# Side chain by side chain: a nanobody for a Pelagibacterium putative endonuclease

The target is a putative endonuclease from Pelagibacterium: MGAQRYYYVYILASGIGGTLYVGVTNDLFRRIGEHRDKAVAGFTRAYDVERLVYYETHESIDGAIEREKRLKRWRRGWKVQLIEEQNPNWVDLFAGLRP

The starting nanobody, numbered sequentially rather than by an antibody scheme: AVQLQASGGGFVQPGGSLRLSCAASGFSVSNYAMGWFRQAPGKEREFVSYITQGLGVTYYADSVKGRFTISRDNSKNTVYLQMNSLRAEDTATYYCAKAYAYTPGNPEGGVTYWGQGTQVTVSS

Backbone model:
Amino acid sequence: MGAQRYYYVYILASGIGGTLYVGVTNDLFRRIGEHRDKAVAGFTRAYDVERLVYYETHESIDGAIEREKRLKRWRRGWKVQLIEEQNPNWVDLFAGLRP
Amino acid sequence: AVQLQASGGGFVQPGGSLRLSCAASGFSVSNYAMGWFRQAPGKEREFVSYITQGLGVTYYADSVKGRFTISRDNSKNTVYLQMNSLRAEDTATYYCAKAYAYTPGNPEGGVTYWGQGTQVTVSS
């Protein structure tokens, strides 16, 4: 079987209960690293949002993009519920990723 | 091709135990929320348990908490459901499910693939 391509819809937070950012990528480890590098460089408040608090895996790019768009439209409370159902303590998930 | 093969069902007396297995192929179980659902004849399919991708946070329906345990063995690409203290009302076909996300208010909403199911019958 050929290599399966994966796409990730993710949520970053500025801290526990902080500002949320929703994104999509085909390389979660690299993309989160880029967010962290920009936050260290002192970019705007949007770039201080670097803690990976949620991600989900998709096999379809169209499905991932559609899901990202839906999550961006969700009220904050719904995003918080999604995060806390699988990550109740808002643990930074980046350390568990493997390049 | 994605496949989910559920096994381990059977006949058991009340108070007994079974362990269901869900062997996956075509994807890695660690990358997805994996779950168990069940359906008794004439009833709607109901949520039993999920284990989330990444951290492996587990969730259980209230009716099975304390009796059932979901677990995952990434080296065998397999999800398990250990069912203890079985009761007649646990009789159902049990289905393994692959989901992009666990959604407690709508646990089926993220499911992208359903296994064939394995029968569990609890009868004295």

All structures and outcomes here are computed predictions, based on a model's assessment of the interface rather than on measurement.

## 1. What does F27V+T52P+Y59F do?

In the binder's CDR1, F27 grazes target Y6 and E59. In CDR2, T52 rests against target Q86, while Y59 lies against target E85 and hydrogen-bonds to its backbone.

Result: The variant scores far below the start, which remains the working design. The model cannot place it reliably. Proline may distort CDR2 and phenylalanine lacks tyrosine's hydroxyl, but the three effects cannot be separated.

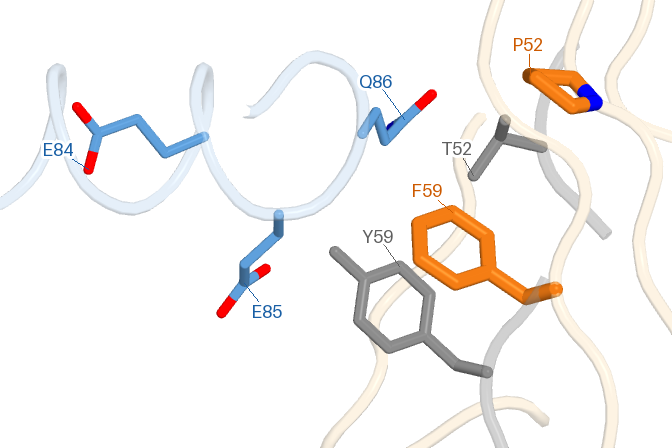
Y59F and T52P near target E84, E85 and Q86, with old side chains gray, new ones orange and target residues blue. Here and below, any dashes link polar atoms that lie close in one sampled model; the description keeps to bonds found in a majority of the models.

## 2. How does Y100V fare?

The binder's Y100, in CDR3, sits against target E56, H58 and R67.

Result: Predicted affinity is lower, and the binding geometry is uncertain. Valine probably cannot span the surface that the tyrosine ring covers.

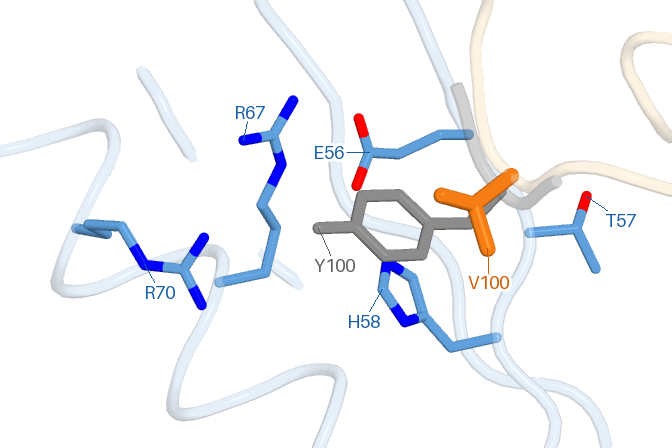
Y100V beside target E56, T57, H58, R67 and R70.

## 3. What happens with A101G?

This substitution removes a methyl group from CDR3, where A101 lightly touches target Y54, E56 and R67.

Result: The variant is far less likely to bind, by the model, and has no dependable pose. Such faint contacts hardly explain the drop; glycine may make the loop too flexible.

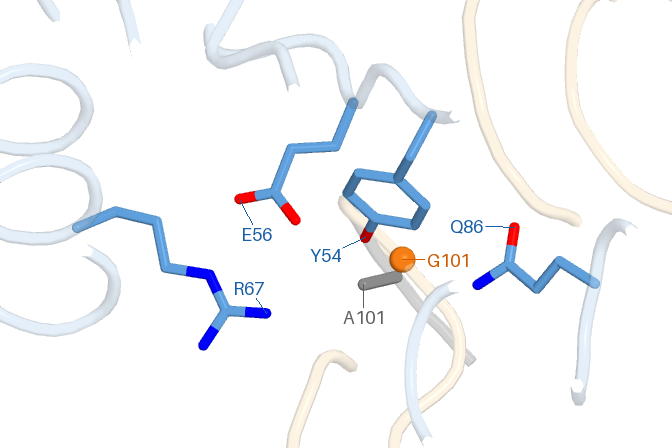
A101G with target Y54, E56, R67 and Q86.

## 4. What does P104S change?

Farther along CDR3, the binder's P104 leans on target E85.

Result: P104S is predicted to boost binding and joins the working design. Serine hydrogen-bonds to target Q81 and E85, and its backbone also bonds to E85, although binder V57 loses its packing against target Q86. The gain plausibly comes from serine's hydroxyl and backbone NH, both absent in proline.

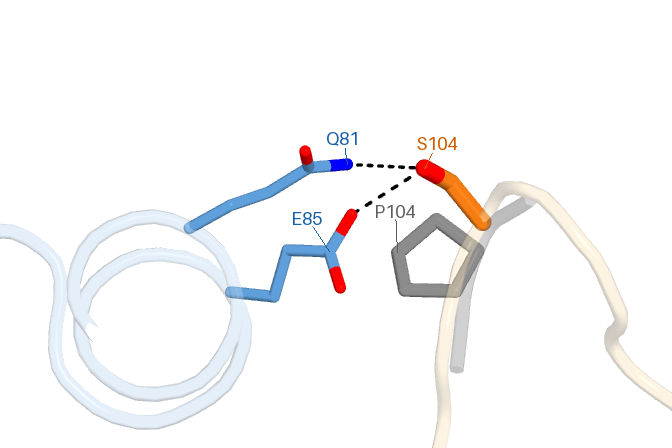
P104S next to target Q81 and E85.

## 5. What is the effect of Y32F?

In CDR1, Y32 lies against target T57 and E59 and hydrogen-bonds to the latter.

Result: Predicted affinity is about the same, so the working design keeps Y32. Phenylalanine gives up the hydrogen bond but contacts target Y6 as well as T57 and E59. The hydroxyl seems dispensable, or the added packing offsets its loss.

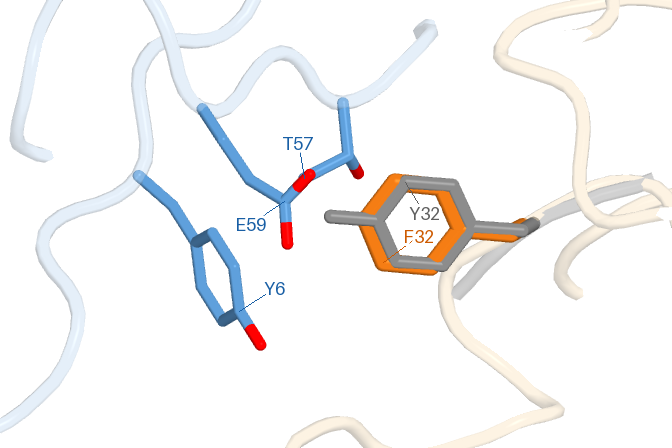
Y32F among target Y6, T57 and E59.

## 6. What does Y100D do?

Aspartate replaces the binder ring that covers target E56, H58 and R67.

Result: This variant is predicted to bind much more weakly. No trustworthy pose emerges, but a short acid would probably sacrifice packing and could repel target E56, despite the positive R67 nearby.

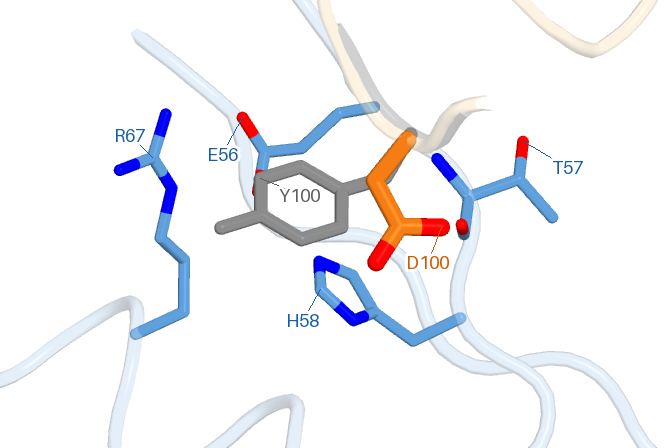
Y100D, overlaid on the working design's pose, with target E56, T57, H58 and R67.

## 7. How does Y32A+L55I+Y102S compare?

Binder Y32 contacts target T57 and E59, and L55 in CDR2 nestles against target N87 and L93. In CDR3, Y102 rests on target E85 and bonds through its backbone to target Q86.

Result: It scores far below the working design, with no clear placement on the target. Removing two aromatic rings may cost too much surface, though isoleucine's different branching could also contribute.

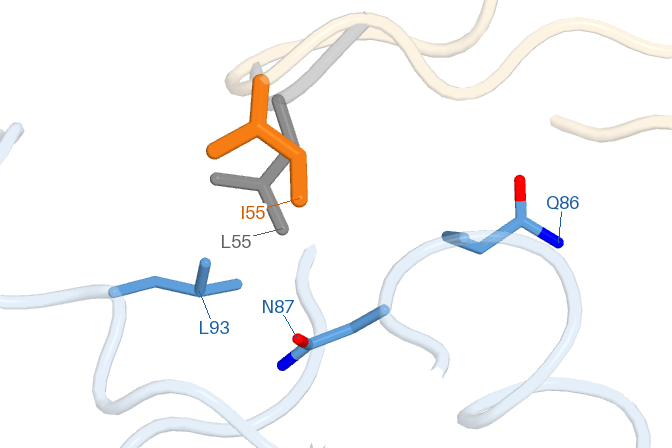
L55I, superposed on the working design's pose, near target Q86, N87 and L93.

## 8. What comes of K98R+Y100K+Y102H?

All three substitutions fall in CDR3. K98 forms a salt bridge with target E59, Y100 covers target E56, H58 and R67, and Y102 meets target E85 and Q86.

Result: Predicted affinity is far lower, and the new contacts cannot be read with confidence. Arginine preserves the charge at 98, but lysine at 100 trades a flat ring for a flexible cation near target R67. That is one possible cause among the three changes.

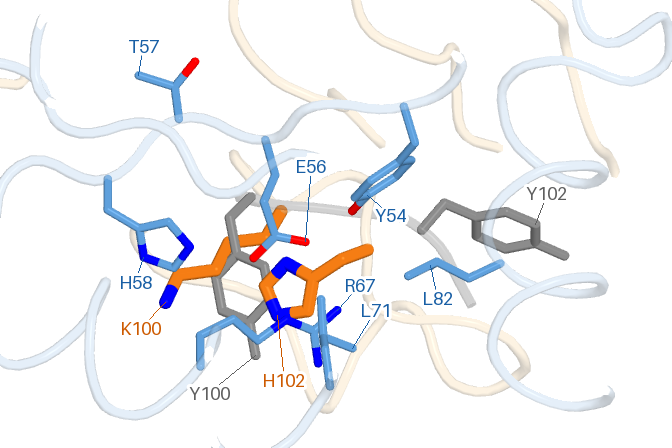
Y102H and Y100K, placed on the working design's pose, with target Y54, E56, T57, H58, R67, L71 and L82.

## 9. What about T52H+Q53R+Y102F?

Binder T52 touches target Q86, and its CDR2 neighbor Q53 hydrogen-bonds to the backbone of target Y55. Binder Y102 contacts target E85 and Q86.

Result: The combination is predicted to diminish binding sharply, and the model settles on no convincing arrangement. Two larger side chains may crowd CDR2, although neither is tested alone.

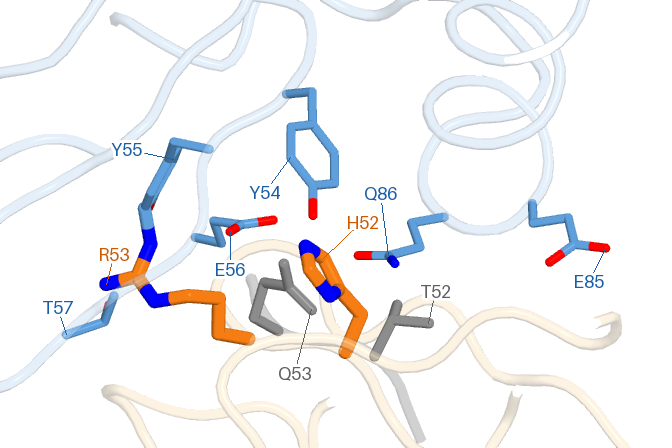
Q53R and T52H beside target Y54, Y55, E56, T57, E85 and Q86.

## 10. What does L55Y+Y100H+T103N do?

Binder L55 sits against target N87 and L93, and Y100 against target E56, H58 and R67. T103, in CDR3, only brushes target L82 and E85.

Result: By the model, this variant is much less likely to bind, and its pose shifts. Binder Y55 merely grazes target E66 and R70, while H100 packs against target E56 alone. Binder N103 hydrogen-bonds to the backbone of target T57 and E59 and leans on E59. These new bonds apparently do not make up for the lost fit.

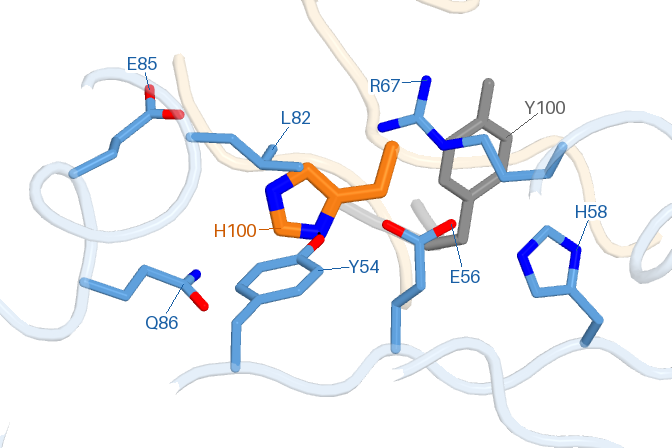
Y100H with target Y54, E56, H58, R67, L82, E85 and Q86.

## 11. How does Y100R fare?

Arginine takes the place of the binder tyrosine lying across target E56, H58 and R67.

Result: Y100R scores far below the working design and yields no reliable complex. Arginine could in principle pair with target E56, but losing the ring and approaching target R67 may outweigh that.

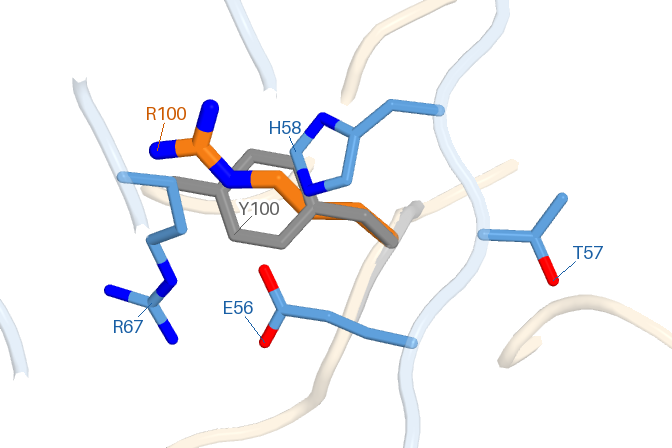
Y100R, overlaid on the working design's pose, by target E56, T57, H58 and R67.

## 12. What happens with L55D+Y59F+Y100V?

Binder L55 contacts target N87 and L93, Y59 bonds to the backbone of target E85, and Y100 covers target E56, H58 and R67.

Result: Binding is predicted to be much weaker, with the pose left uncertain. Y100V already scored below the start by itself, and placing a charge beside the hydrophobic target L93 may add to the cost, as may losing the hydroxyl at 59.

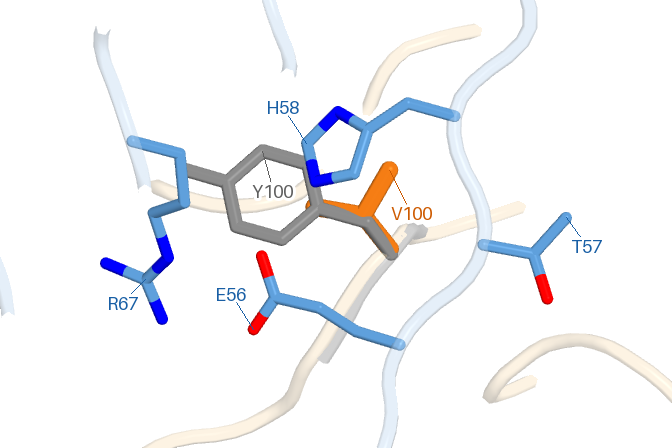
Y100V from this variant, set on the working design's pose, with target E56, T57, H58 and R67.

## 13. What does Y100A change?

Alanine leaves a methyl group where binder Y100 meets target E56, H58 and R67.

Result: Predicted affinity is far lower. The nanobody adopts a different pose, in which A100 only skims target Y54, E56, R67, L82 and Q86. Together with the other substitutions here, this suggests that tyrosine's broad ring helps seat the binder.

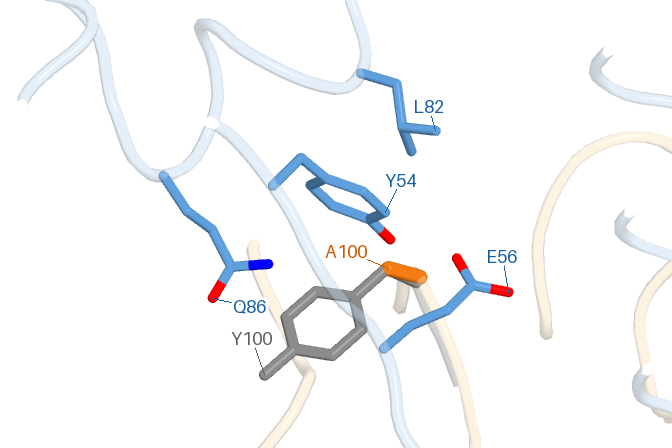
Y100A, with the earlier binder superposed on the new pose, near target Y54, E56, L82 and Q86.

## 14. How does Y32F+G54I+Y102F compare?

Binder Y32 contacts target T57 and E59, and G54 in CDR2 scarcely reaches target Y55. Binder Y102 rests on target E85, with a backbone hydrogen bond to target Q86.

Result: The variant is predicted to bind more tightly, and all three substitutions join P104S in the working design. Binder I54 packs against target Y54, Y55 and L93. F32 loses its hydrogen bond but adds target Y6 to its contacts, and F102 keeps the bond to target Q86 while losing the packing on E85.

Isoleucine filling a hydrophobic patch is an appealing explanation, since Y32F alone made little difference. Still, no variant isolates G54I or Y102F.

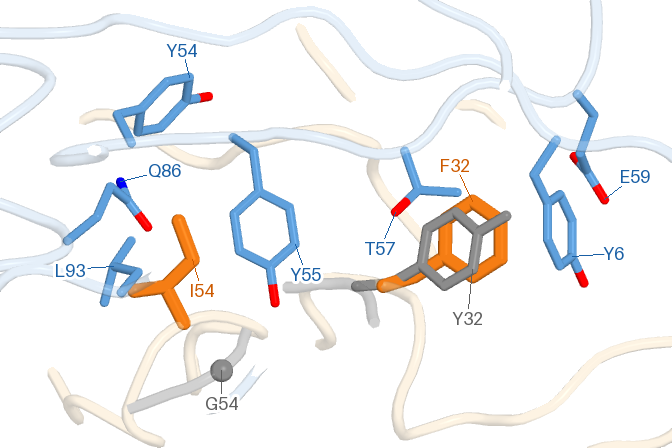
Y32F and G54I with target Y6, Y54, Y55, T57, E59, Q86 and L93.

## 15. What is the effect of T103M?

The binder's T103 makes only glancing contact with target L82 and E85.

Result: Predicted affinity is higher, so T103M is carried forward. Methionine lightly touches target R67, W74, L82 and E85, while binder I54 loses its packing against target Y54 and L93. A longer, less polar side chain may suit the area around W74 and L82, but the contacts do not clearly explain the gain.

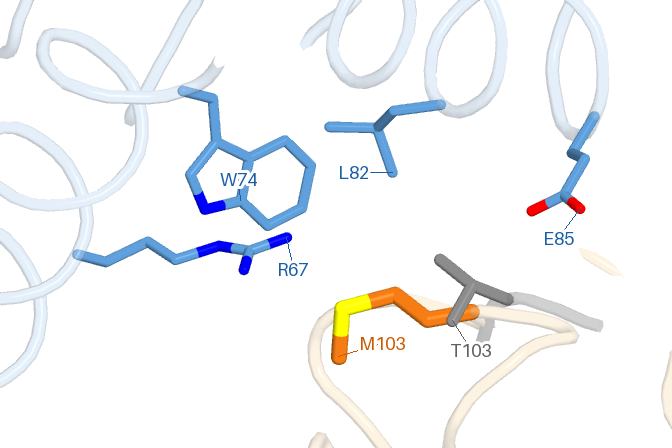
T103M among target R67, W74, L82 and E85.

## 16. What does S104V do?

Binder S104 hydrogen-bonds to target Q81 and E85 through its side chain, and to E85 through its backbone.

Result: S104V scores below the working design. Valine rests against target E85 without any of those bonds, which suggests that nonpolar contact is a poor exchange at this polar spot.

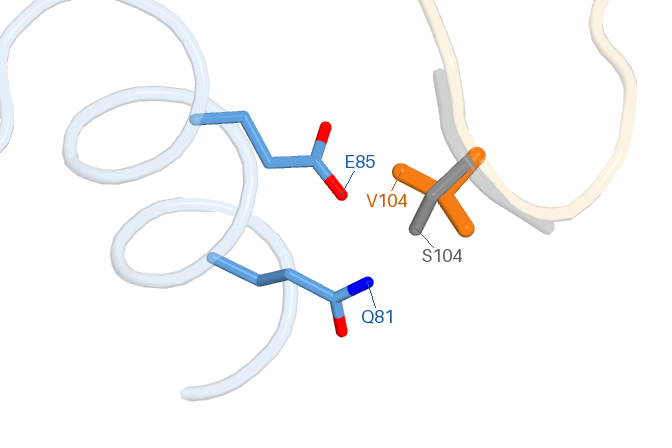
S104V beside target Q81 and E85.

## 17. What about S104Y?

Tyrosine replaces the binder serine that bonds to target Q81 and E85, putting the hydroxyl on a ring.

Result: The model finds this variant less likely to bind. Only the backbone bond to target E85 survives, probably because tyrosine holds its hydroxyl too far out to reach serine's partners.

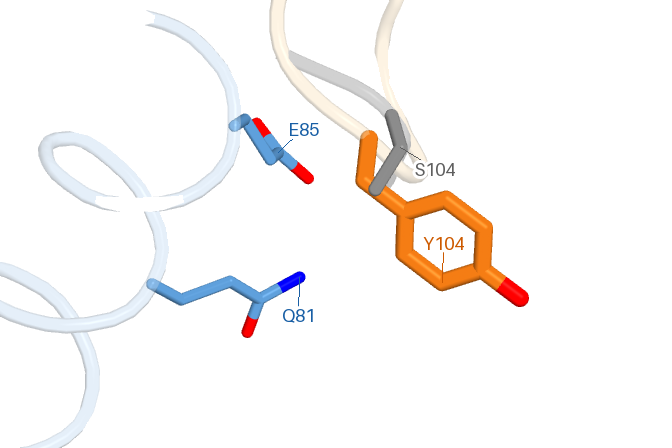
S104Y next to target Q81 and E85.

## 18. How does Y59F fare alone?

This removes just the hydroxyl from binder Y59, which lies against target E85 and hydrogen-bonds to its backbone.

Result: Y59F is predicted to diminish binding, so tyrosine stays. F59 makes no lasting contact with the target, binder V57 leaves target P88, and S104 loses its bond to target Q81. Binder I54 regains target Y54 and L93, and V57 regains target Q86, evidently without compensating. The hydroxyl seems to tether this part of the interface.

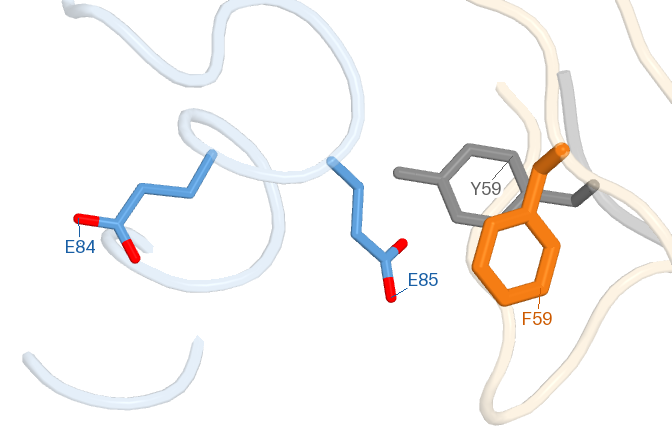
Y59F near target E84 and E85.

## The final design and what this target wants

The best design carries Y32F+G54I+Y102F+T103M+P104S, scores far above the start and has a confidently predicted interface. Its sequence is: AVQLQASGGGFVQPGGSLRLSCAASGFSVSNFAMGWFRQAPGKEREFVSYITQILGVTYYADSVKGRFTISRDNSKNTVYLQMNSLRAEDTATYYCAKAYAFMSGNPEGGVTYWGQGTQVTVSS

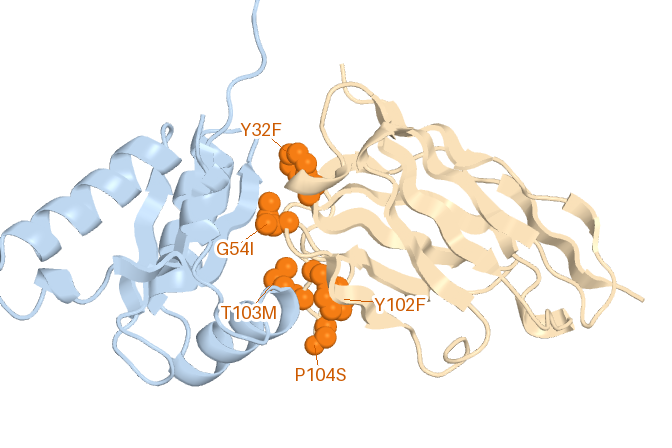
The whole final complex, with the target pale blue, the binder pale orange and side chains that differ from the start as orange spheres.

In the binder's CDR3, the predictions favor tyrosine at 100, spread across target E56, H58 and R67, and a small hydrogen-bonding serine at 104 for target Q81 and E85. They also prefer alanine to glycine at 101 and methionine to threonine at 103, although both make only light contact. Binder K98 pairs with target E59, and F102 reaches target Q86 through its backbone.

In CDR2, they favor tyrosine at 59, with its hydroxyl bonded to the backbone of target E85. Hydrophobic I54 and L55 cover target Y55, N87 and L93, while T52, Q53 and V57 meet target Q86, the Y55 backbone and P88 respectively, though none of these five is tested alone. In CDR1, either phenylalanine or tyrosine serves at 32, against target T57.

The predictions argue against small or charged residues at binder position 100, glycine at 101, proline, valine or tyrosine at 104, and removing the hydroxyl at 59.